# Tuning a helical minibinder against an RNase P protein

The target is the protein component of ribonuclease P from Myxococcia: MSAGFDKSRRILRRDEFLTTQKSGRRLHAPHLVVIVRERGDGDPPRLGLVTSKKTGNAVRRNRIRRVLREVFRLHPELFPLGCEVVIIARESCPALAFTEACAEIRAAFARRRGGDRTPRASAPSNPPGPGGAAT

The starting design is a minibinder of 71 residues: PDYEAAVRSRYRDIVAEGVSEADLAEFRRRGGELLRAIAEARRRGEPSARLEDELEDYLISVHIKFVADPQ

Predicted starting complex, target first:
Amino acid sequence: MSAGFDKSRRILRRDEFLTTQKSGRRLHAPHLVVIVRERGDGDPPRLGLVTSKKTGNAVRRNRIRRVLREVFRLHPELFPLGCEVVIIARESCPALAFTEACAEIRAAFARRRGGDRTPRASAPSNPPGPGGAAT
Amino acid sequence: PDYEAAVRSRYRDIVAEGVSEADLAEFRRRGGELLRAIAEARRRGEPSARLEDELEDYLISVHIKFVADPQ
């Protein structure tokens, strides 16, 4: 059993968040925006979390972060190897239950594989990001 | 989606964070440019999804850079 969510598995620097956002693929969920950047290796994924004051007070933001870190730790199968993953809580994000967060992330990644890129030009990110933050 | 509202909301966010006048001016310039391009494409009946994605990506980058508490 690992030491939980240690620094080697976290995206910590703001410039790394921006690199992931700039070159990653944006996946949408009801309360989250999931951005995935492939590193081109087979190493374990890393996770970065983004909240803002518009999502809620510090207690709300900490609960959201805690739930998302638990999903990452307990369900590693949801997060592809060789990827940097940034999850942005939308402004509308409630204090998500663990099972709801799992479901949203699983569905977002399922759409990534399902060829959601083939079709259309729809504008998917509404509202974009937490508190318009991801926008 | 109401992109004008999204841009206005993000502008208020970065004003509240106290970013420099240079950063505010750049946001107005780039945000306005993308909004105008989207509006023009729609008036011509042309696809605007690429421009909409670009605006959304830009708004996210501004959020991460100036507003968010990354963890």

The binder lays its third helix across a site built largely from the target's helices and strands. At one end, binder residues Asp53, Glu56 and Asp57 form salt bridges with target Arg26. Further along, the binder's Ile60, Ile64 and Lys65 rest against the target helix that carries Leu18 and Gln21. The binder then ends in a loop whose backbone pairs with target Leu49 and Thr51. Off to the side, Ser9 and Asp13 in the binder's first helix meet target Lys54.

All structures here are predictions, and each verdict on binding is computed from their interfaces, not measured. Each mutant is made from, and compared with, the current lead, meaning the best design so far.

## The third helix and its acidic patch

The first mutation, E56R, reverses the charge of binder Glu56, which forms a salt bridge with target Arg26. The mutant ranks far worse than the starting design, and the prediction no longer places it reliably on the target. A likely reason is that an attraction has become a repulsion, with one arginine facing another. Glu56 stays.

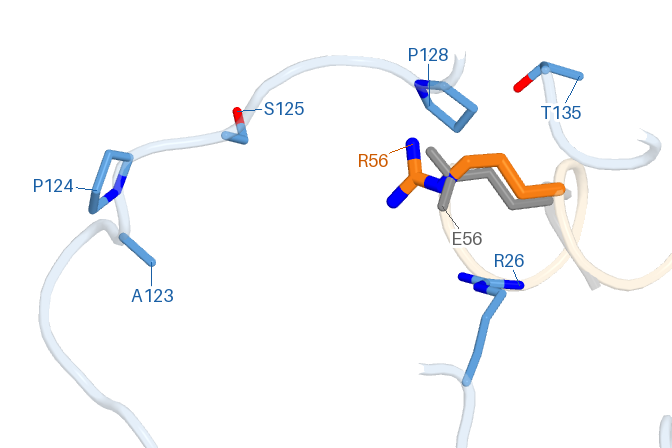
E56R near target Arg26 and Ser125, with the old side chain in gray, the new one in orange and target residues in blue. In every panel, a dashed line is a polar contact in that particular model; a bond that most other predictions lack is treated as absent in the text.

H63Y changes a residue further down the same helix, where binder His63 only grazes target Val50, Thr51 and Ser52. Computed binding goes up. Tyr63 settles against target Val50, Ser52 and Pro130 and makes a hydrogen bond to Ser52. Tyrosine probably spans a gap that histidine leaves open, offering both a broad ring for packing and a polar tip. The H63Y mutant becomes the current lead.

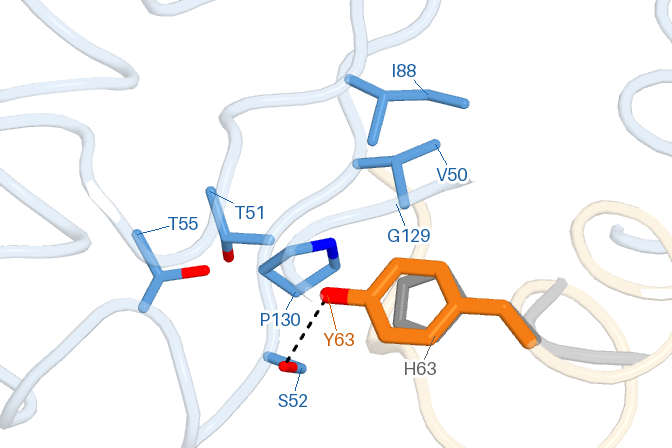
H63Y with target Val50, Thr51, Ser52 and Pro130.

Binder Asp53 is another salt-bridge partner of target Arg26, and D53E keeps its charge while adding a methylene group. This mutant ranks worse and is set aside. Glu53 makes only glancing contact with Arg26, which suggests that, in this design, the longer side chain puts its carboxylate in a less useful place.

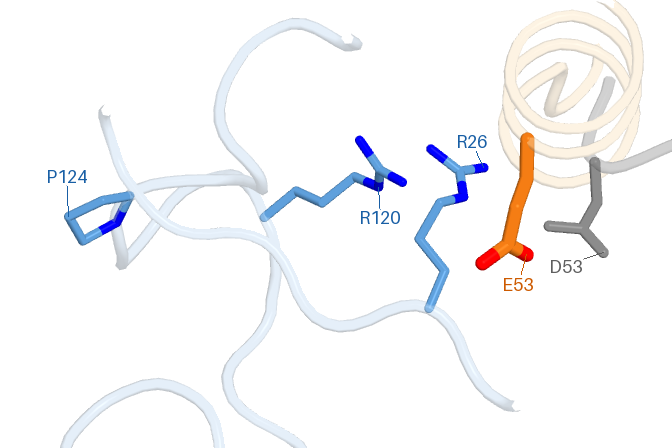
D53E beside target Arg26, Arg120 and Pro124.

Next door, E52N swaps binder Glu52, which has no consistent partner on the target, for a neutral amide. The ranking is essentially unchanged, and the lead keeps Glu52. Asn52 finds no partner either. An acid on this helix apparently adds little just by being near the site.

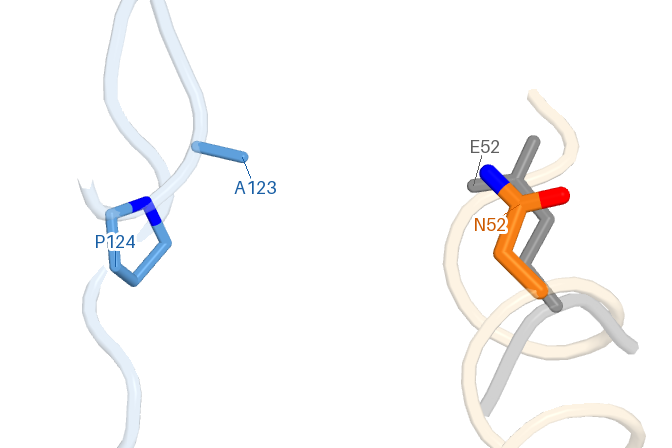
E52N with target Ala123 and Pro124.

D57W puts a large aromatic ring in place of binder Asp57, which has a salt bridge to target Arg26 and a backbone hydrogen bond to target Gln21. Computed binding goes down. Trp57 keeps the hydrogen bond and leans on target Gln21, Arg26 and Ile35, but the salt bridge is gone and the binder shifts on the target. The added packing seems not to repay those changes, so Asp57 remains.

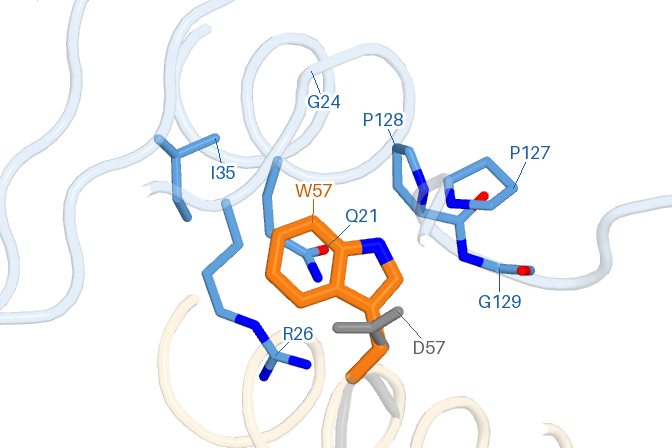
D57W near target Gln21, Arg26 and Ile35, with the old binder laid onto the new pose.

L59D introduces an acid at binder Leu59, a residue with no lasting contact to the target. The result ranks far worse, with no dependable bound arrangement, and is dropped. Interface contacts do not explain this. One possibility is that Leu59 helps hold the binder's own helices together, a job that would suit a charged residue with low helix propensity poorly.

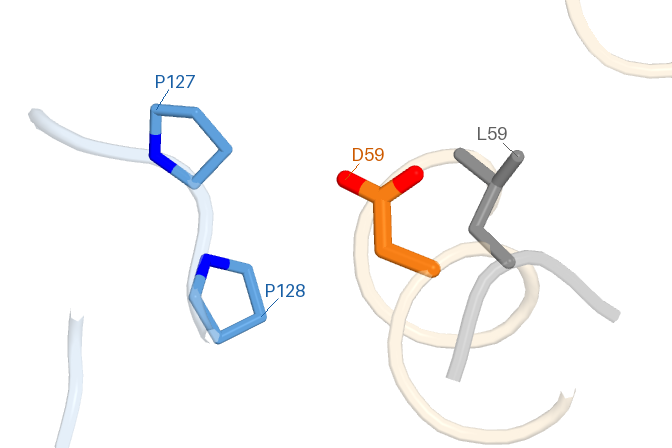
L59D with target Pro127 and Pro128.

## The first helix and the target's tail

In the binder's first helix, Arg10 just brushes Gly131 in the target's C-terminal tail. R10N makes it short and neutral, and the mutant ranks worse. Asn10 has a similarly faint contact, now with target Pro130, so the interface offers little explanation. Asparagine may simply support the helix less well than arginine, which the lead retains.

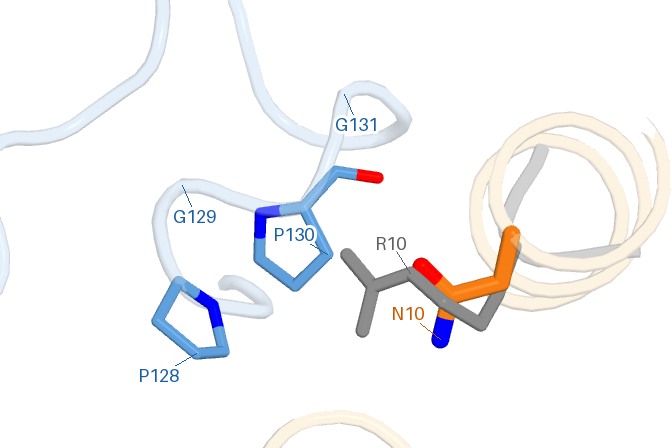
R10N alongside target residues Pro128 to Gly131.

## The face of the third helix

E56H returns to binder Glu56, which in the current lead both lies against target Arg26 and pairs with its charge. Computed binding falls steeply, and no convincing complex emerges. Histidine is mostly neutral, so outright repulsion does not seem necessary for a large loss here. Together with E56R, this points to a need for the negative charge, and Glu56 is kept.

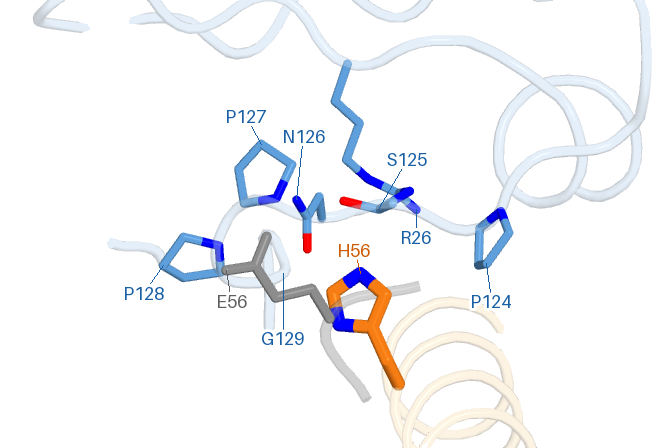
E56H with target Arg26 and the stretch from Pro124 to Gly129.

One turn along, binder Ile60 sits against target Gln21 and Pro128. I60N replaces it with a polar side chain of roughly similar length. The mutant ranks far worse, and its position on the target becomes uncertain. An amide in this spot would probably lose contact with water without finding hydrogen bonds to compensate.

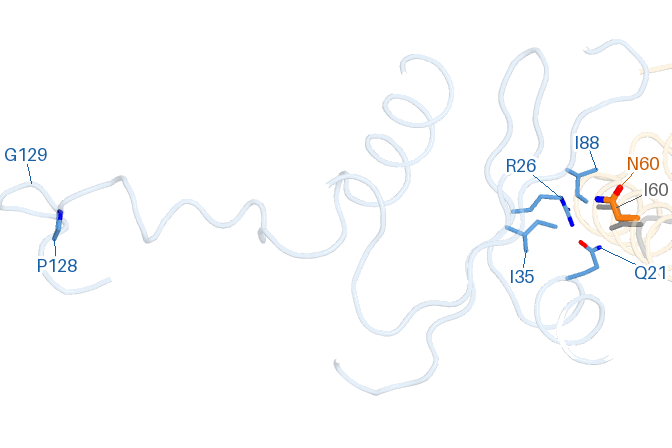
I60N among target Gln21, Ile35, Ile88 and Pro128.

I60F keeps the same position hydrophobic, presenting an aromatic ring where isoleucine meets target Gln21 and Pro128. Computed binding again drops sharply, with no trustworthy placement of the binder. Hydrophobicity alone appears insufficient, and the wide, rigid ring may not fit the space. The lead keeps Ile60.

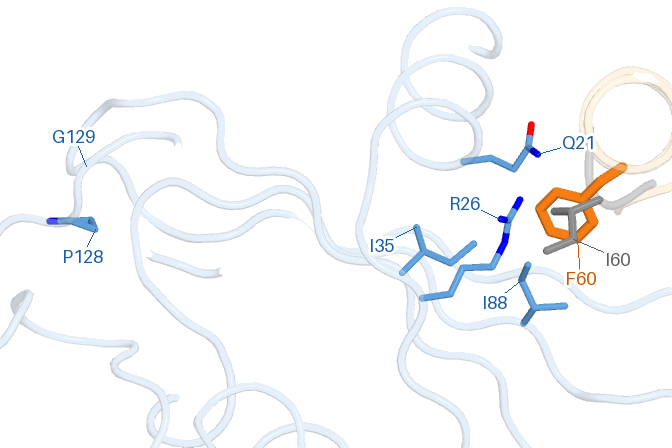
I60F surrounded by target Gln21, Arg26, Ile35 and Ile88.

Y63N shrinks binder Tyr63, which touches target Val50, Ser52 and Pro130 and hydrogen-bonds to Ser52. This design ranks far below the current lead and yields no well-defined complex. Asparagine can make hydrogen bonds, but it lacks tyrosine's reach and flat surface. Since histidine also ranks below tyrosine, the larger ring is likely what matters, and Tyr63 is carried forward.

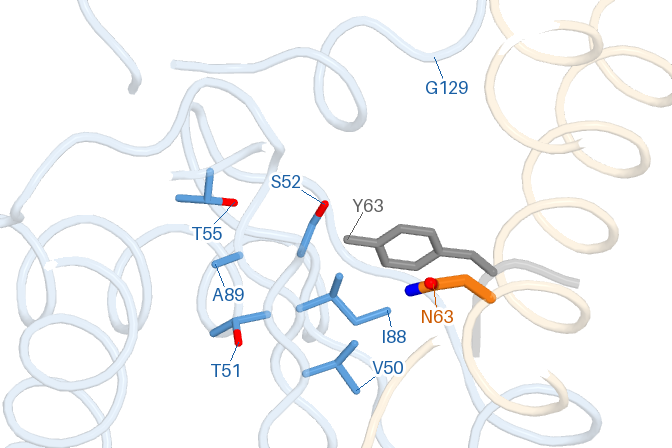
Y63N facing target Val50, Thr51, Ser52 and Thr55.

## Toward the binder's C-terminus

The binder's terminal residue, Gln71, pairs backbone to backbone with target Leu49, hydrogen-bonds to target Arg65 and Arg69, and lies along Arg65. Q71D offers those arginines a negative side chain. Computed binding goes down, so Gln71 stays. Asp71 preserves the backbone pairing and forms a salt bridge with Arg69 but loses Arg65, while binder Ile60 picks up target Ala134. Glutamine's longer reach may be worth more here than the added charge.

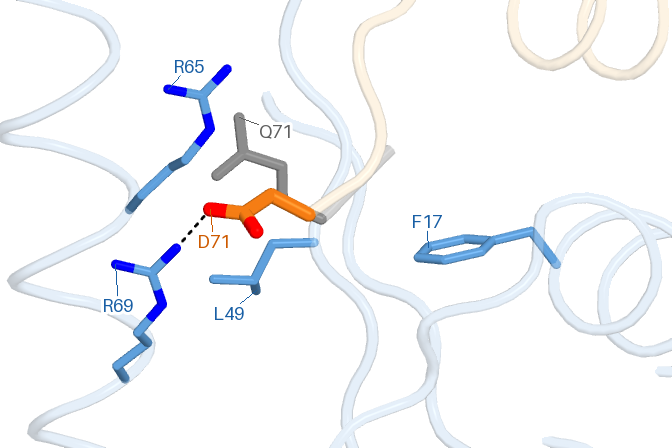
Q71D with target Phe17, Leu49, Arg65 and Arg69.

I64V trims a single carbon from binder Ile64, which nestles against target Leu18 and Gln21 and has a backbone hydrogen bond to target Arg14. The mutant ranks far worse and is discarded. With no reliable complex to inspect, the cause is uncertain. Isoleucine may fill this space so closely that valine leaves a gap, and valine is also less favorable in a helix.

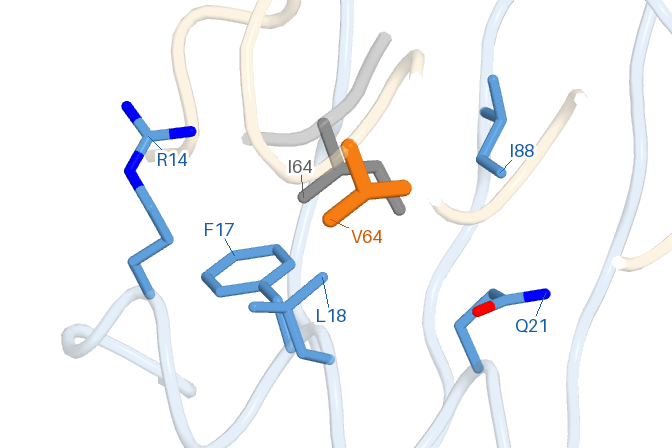
I64V beside target Arg14, Phe17, Leu18 and Gln21.

## Back along the first helix

A6W adds a bulky ring at binder Ala6, which makes no regular contact with the target. Computed binding holds about level, and the mutation is not adopted. Trp6 does reach Ala133 in the target's tail. That tail is rich in glycine and proline and probably mobile, so touching it may be worth little.

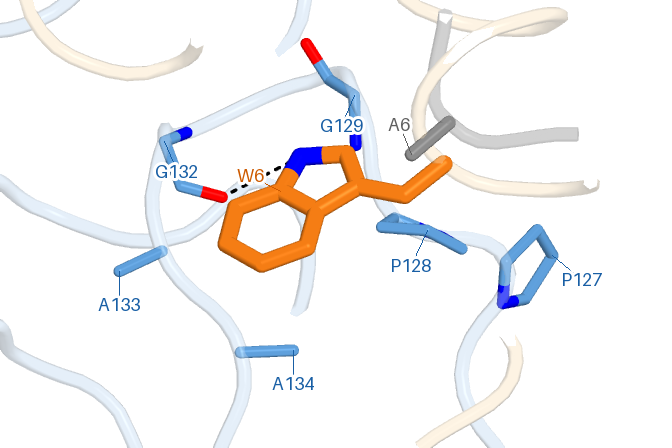
A6W near target Gly132, Ala133 and Ala134.

R10H places histidine at binder Arg10, whose only contact is a light one with target Gly131. It ranks worse, leaving Arg10 in place. His10 has no stable target partner, although binder Glu56 gains a hydrogen bond to target His28. Again the contacts do not account for the loss. Histidine and asparagine both favor helices less than arginine does, and both give up its charge, so the effect may lie within the binder.

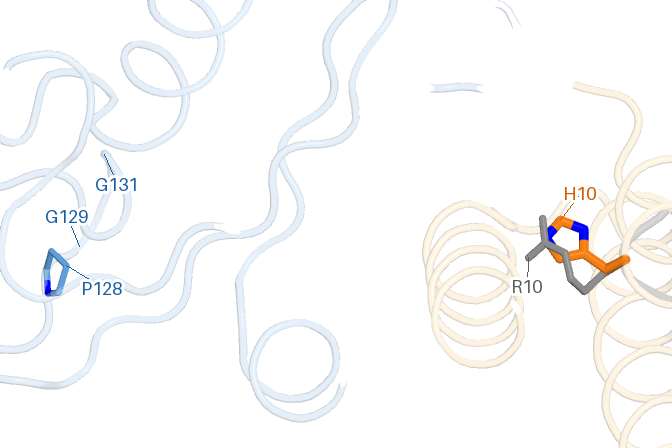
R10H with target Pro128, Gly129 and Gly131.

## The loop beside target Phe17

In the binder's terminal loop, Pro70 rests on target Arg14 and Phe17. P70L exchanges its compact ring for a longer, branched hydrophobic side chain. The mutant ranks better. Leu70 keeps both partners and extends to target Val50, which binder Tyr63 also touches.

Elsewhere, binder Ala68 loses a backbone hydrogen bond to target Arg14, and binder Arg10 comes close to another positive charge, target Lys54. Fuller coverage of the nonpolar surface formed by target Phe17 and Val50 plausibly outweighs those costs. The current lead now carries H63Y/P70L.

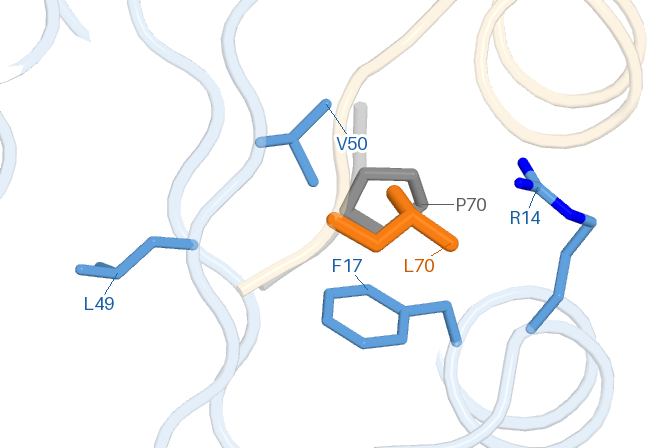
P70L with target Arg14, Phe17, Leu49 and Val50.

## Around target Gln21 and Arg26

In this lead, binder Ile60 contacts target Gln21. I60W installs the largest side chain available, and computed binding goes down a long way. Trp60 touches target Gln21 and Ile88, but binder Asp53 loses its salt bridge to target Arg26, and binder Lys65 comes away from target Leu18. Binder Arg10 also parts from target Lys54, a relief that is evidently not enough. The ring seems to win room for itself at the expense of contacts on either side, and it is not kept.

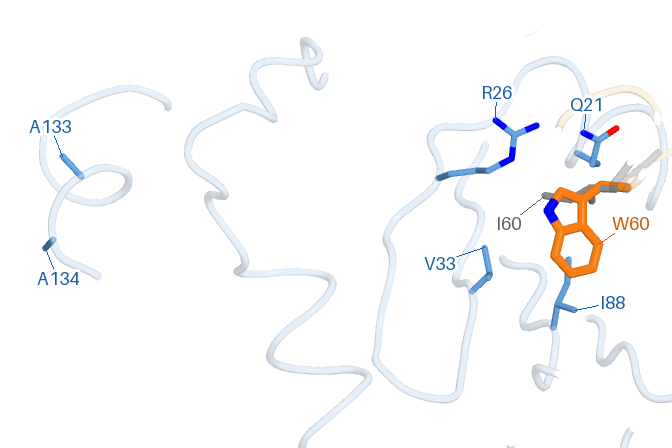
I60W among target Gln21, Arg26, Val33 and Ile88.

I60L replaces the same isoleucine, still resting on target Gln21, with its isomer, moving only the branch point. This mutant ranks worse, though the loss is smaller than for the other substitutions here. Leu60 contacts target Gln21, Ile88 and Pro128, and binder Lys65 gains a backbone hydrogen bond to target Arg14, so the contacts alone do not explain the decline. The series suggests a preference for isoleucine's particular shape, and Ile60 stays.

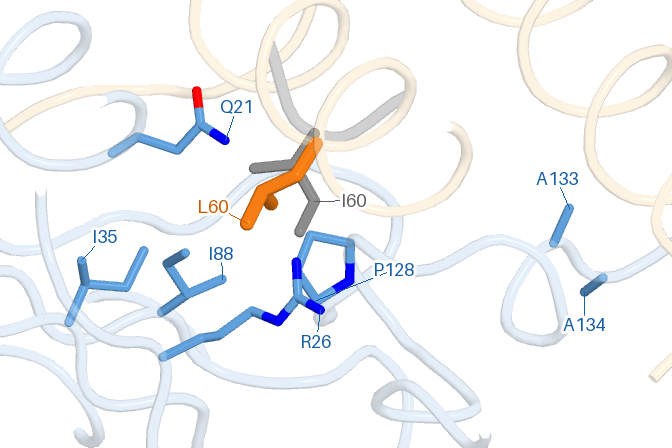
I60L with target Gln21, Ile35, Ile88 and Pro128.

D53E now appears on the H63Y/P70L background, again lengthening the binder aspartate that forms a salt bridge with target Arg26. This time the ranking hardly moves. Glu53 trades the salt bridge for a backbone hydrogen bond to Arg26, binder Ile60 gains contact with that same arginine, and binder Arg10 moves away from target Lys54. These adjustments may offset the lost bridge, which would explain why the same mutation fares differently in two backgrounds. With no gain, the lead keeps Asp53.

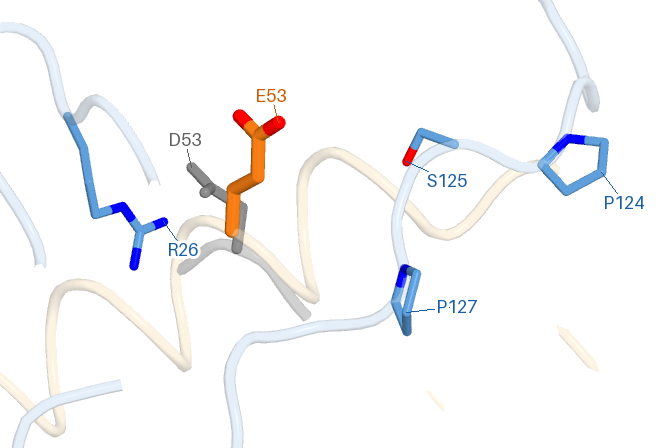
D53E near target Arg26, Pro124, Ser125 and Pro127.

## The whole interface

The best design overall is H63Y/P70L, which ranks far better than the starting design and has a confidently predicted interface.

Its sequence is: PDYEAAVRSRYRDIVAEGVSEADLAEFRRRGGELLRAIAEARRRGEPSARLEDELEDYLISVYIKFVADLQ

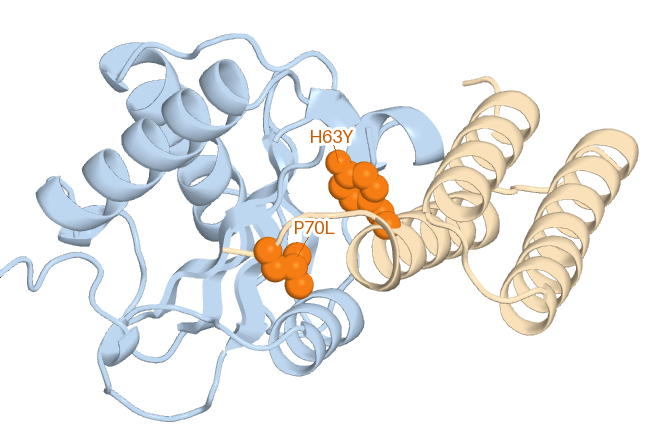
The final complex, with the target in pale blue, the binder in pale orange and the side chains changed by H63Y/P70L as orange spheres.

The predictions favor a binder that meets target Arg26 with a cluster of acids. Glu56 is especially sensitive, Asp57 does better than a bulky aromatic, and aspartate at position 53 matches or beats glutamate. In the middle of the helix, they favor isoleucine at binder positions 60 and 64, against target Gln21 and Leu18. Even conservative swaps there lower computed binding, and polar or aromatic residues at position 60 lower it greatly.

The predicted gains come from the surface around target Val50. Tyrosine at binder position 63 covers it while hydrogen-bonding to target Ser52, and leucine at position 70 links it with target Phe17. The best design also keeps its loop backbone paired with target Leu49 and Thr51, its Gln71 against target Arg65, and its untested Ser9 and Asp13 contacts with target Lys54.

The predictions argue against trading salt bridges for bulk, and they show no clear reward for an added contact with the target's tail. They also caution against treating binder residues as free to change merely because they hardly touch the target: positions 6 and 52 tolerate the mutations tried, but Leu59 and Arg10 are better left in place.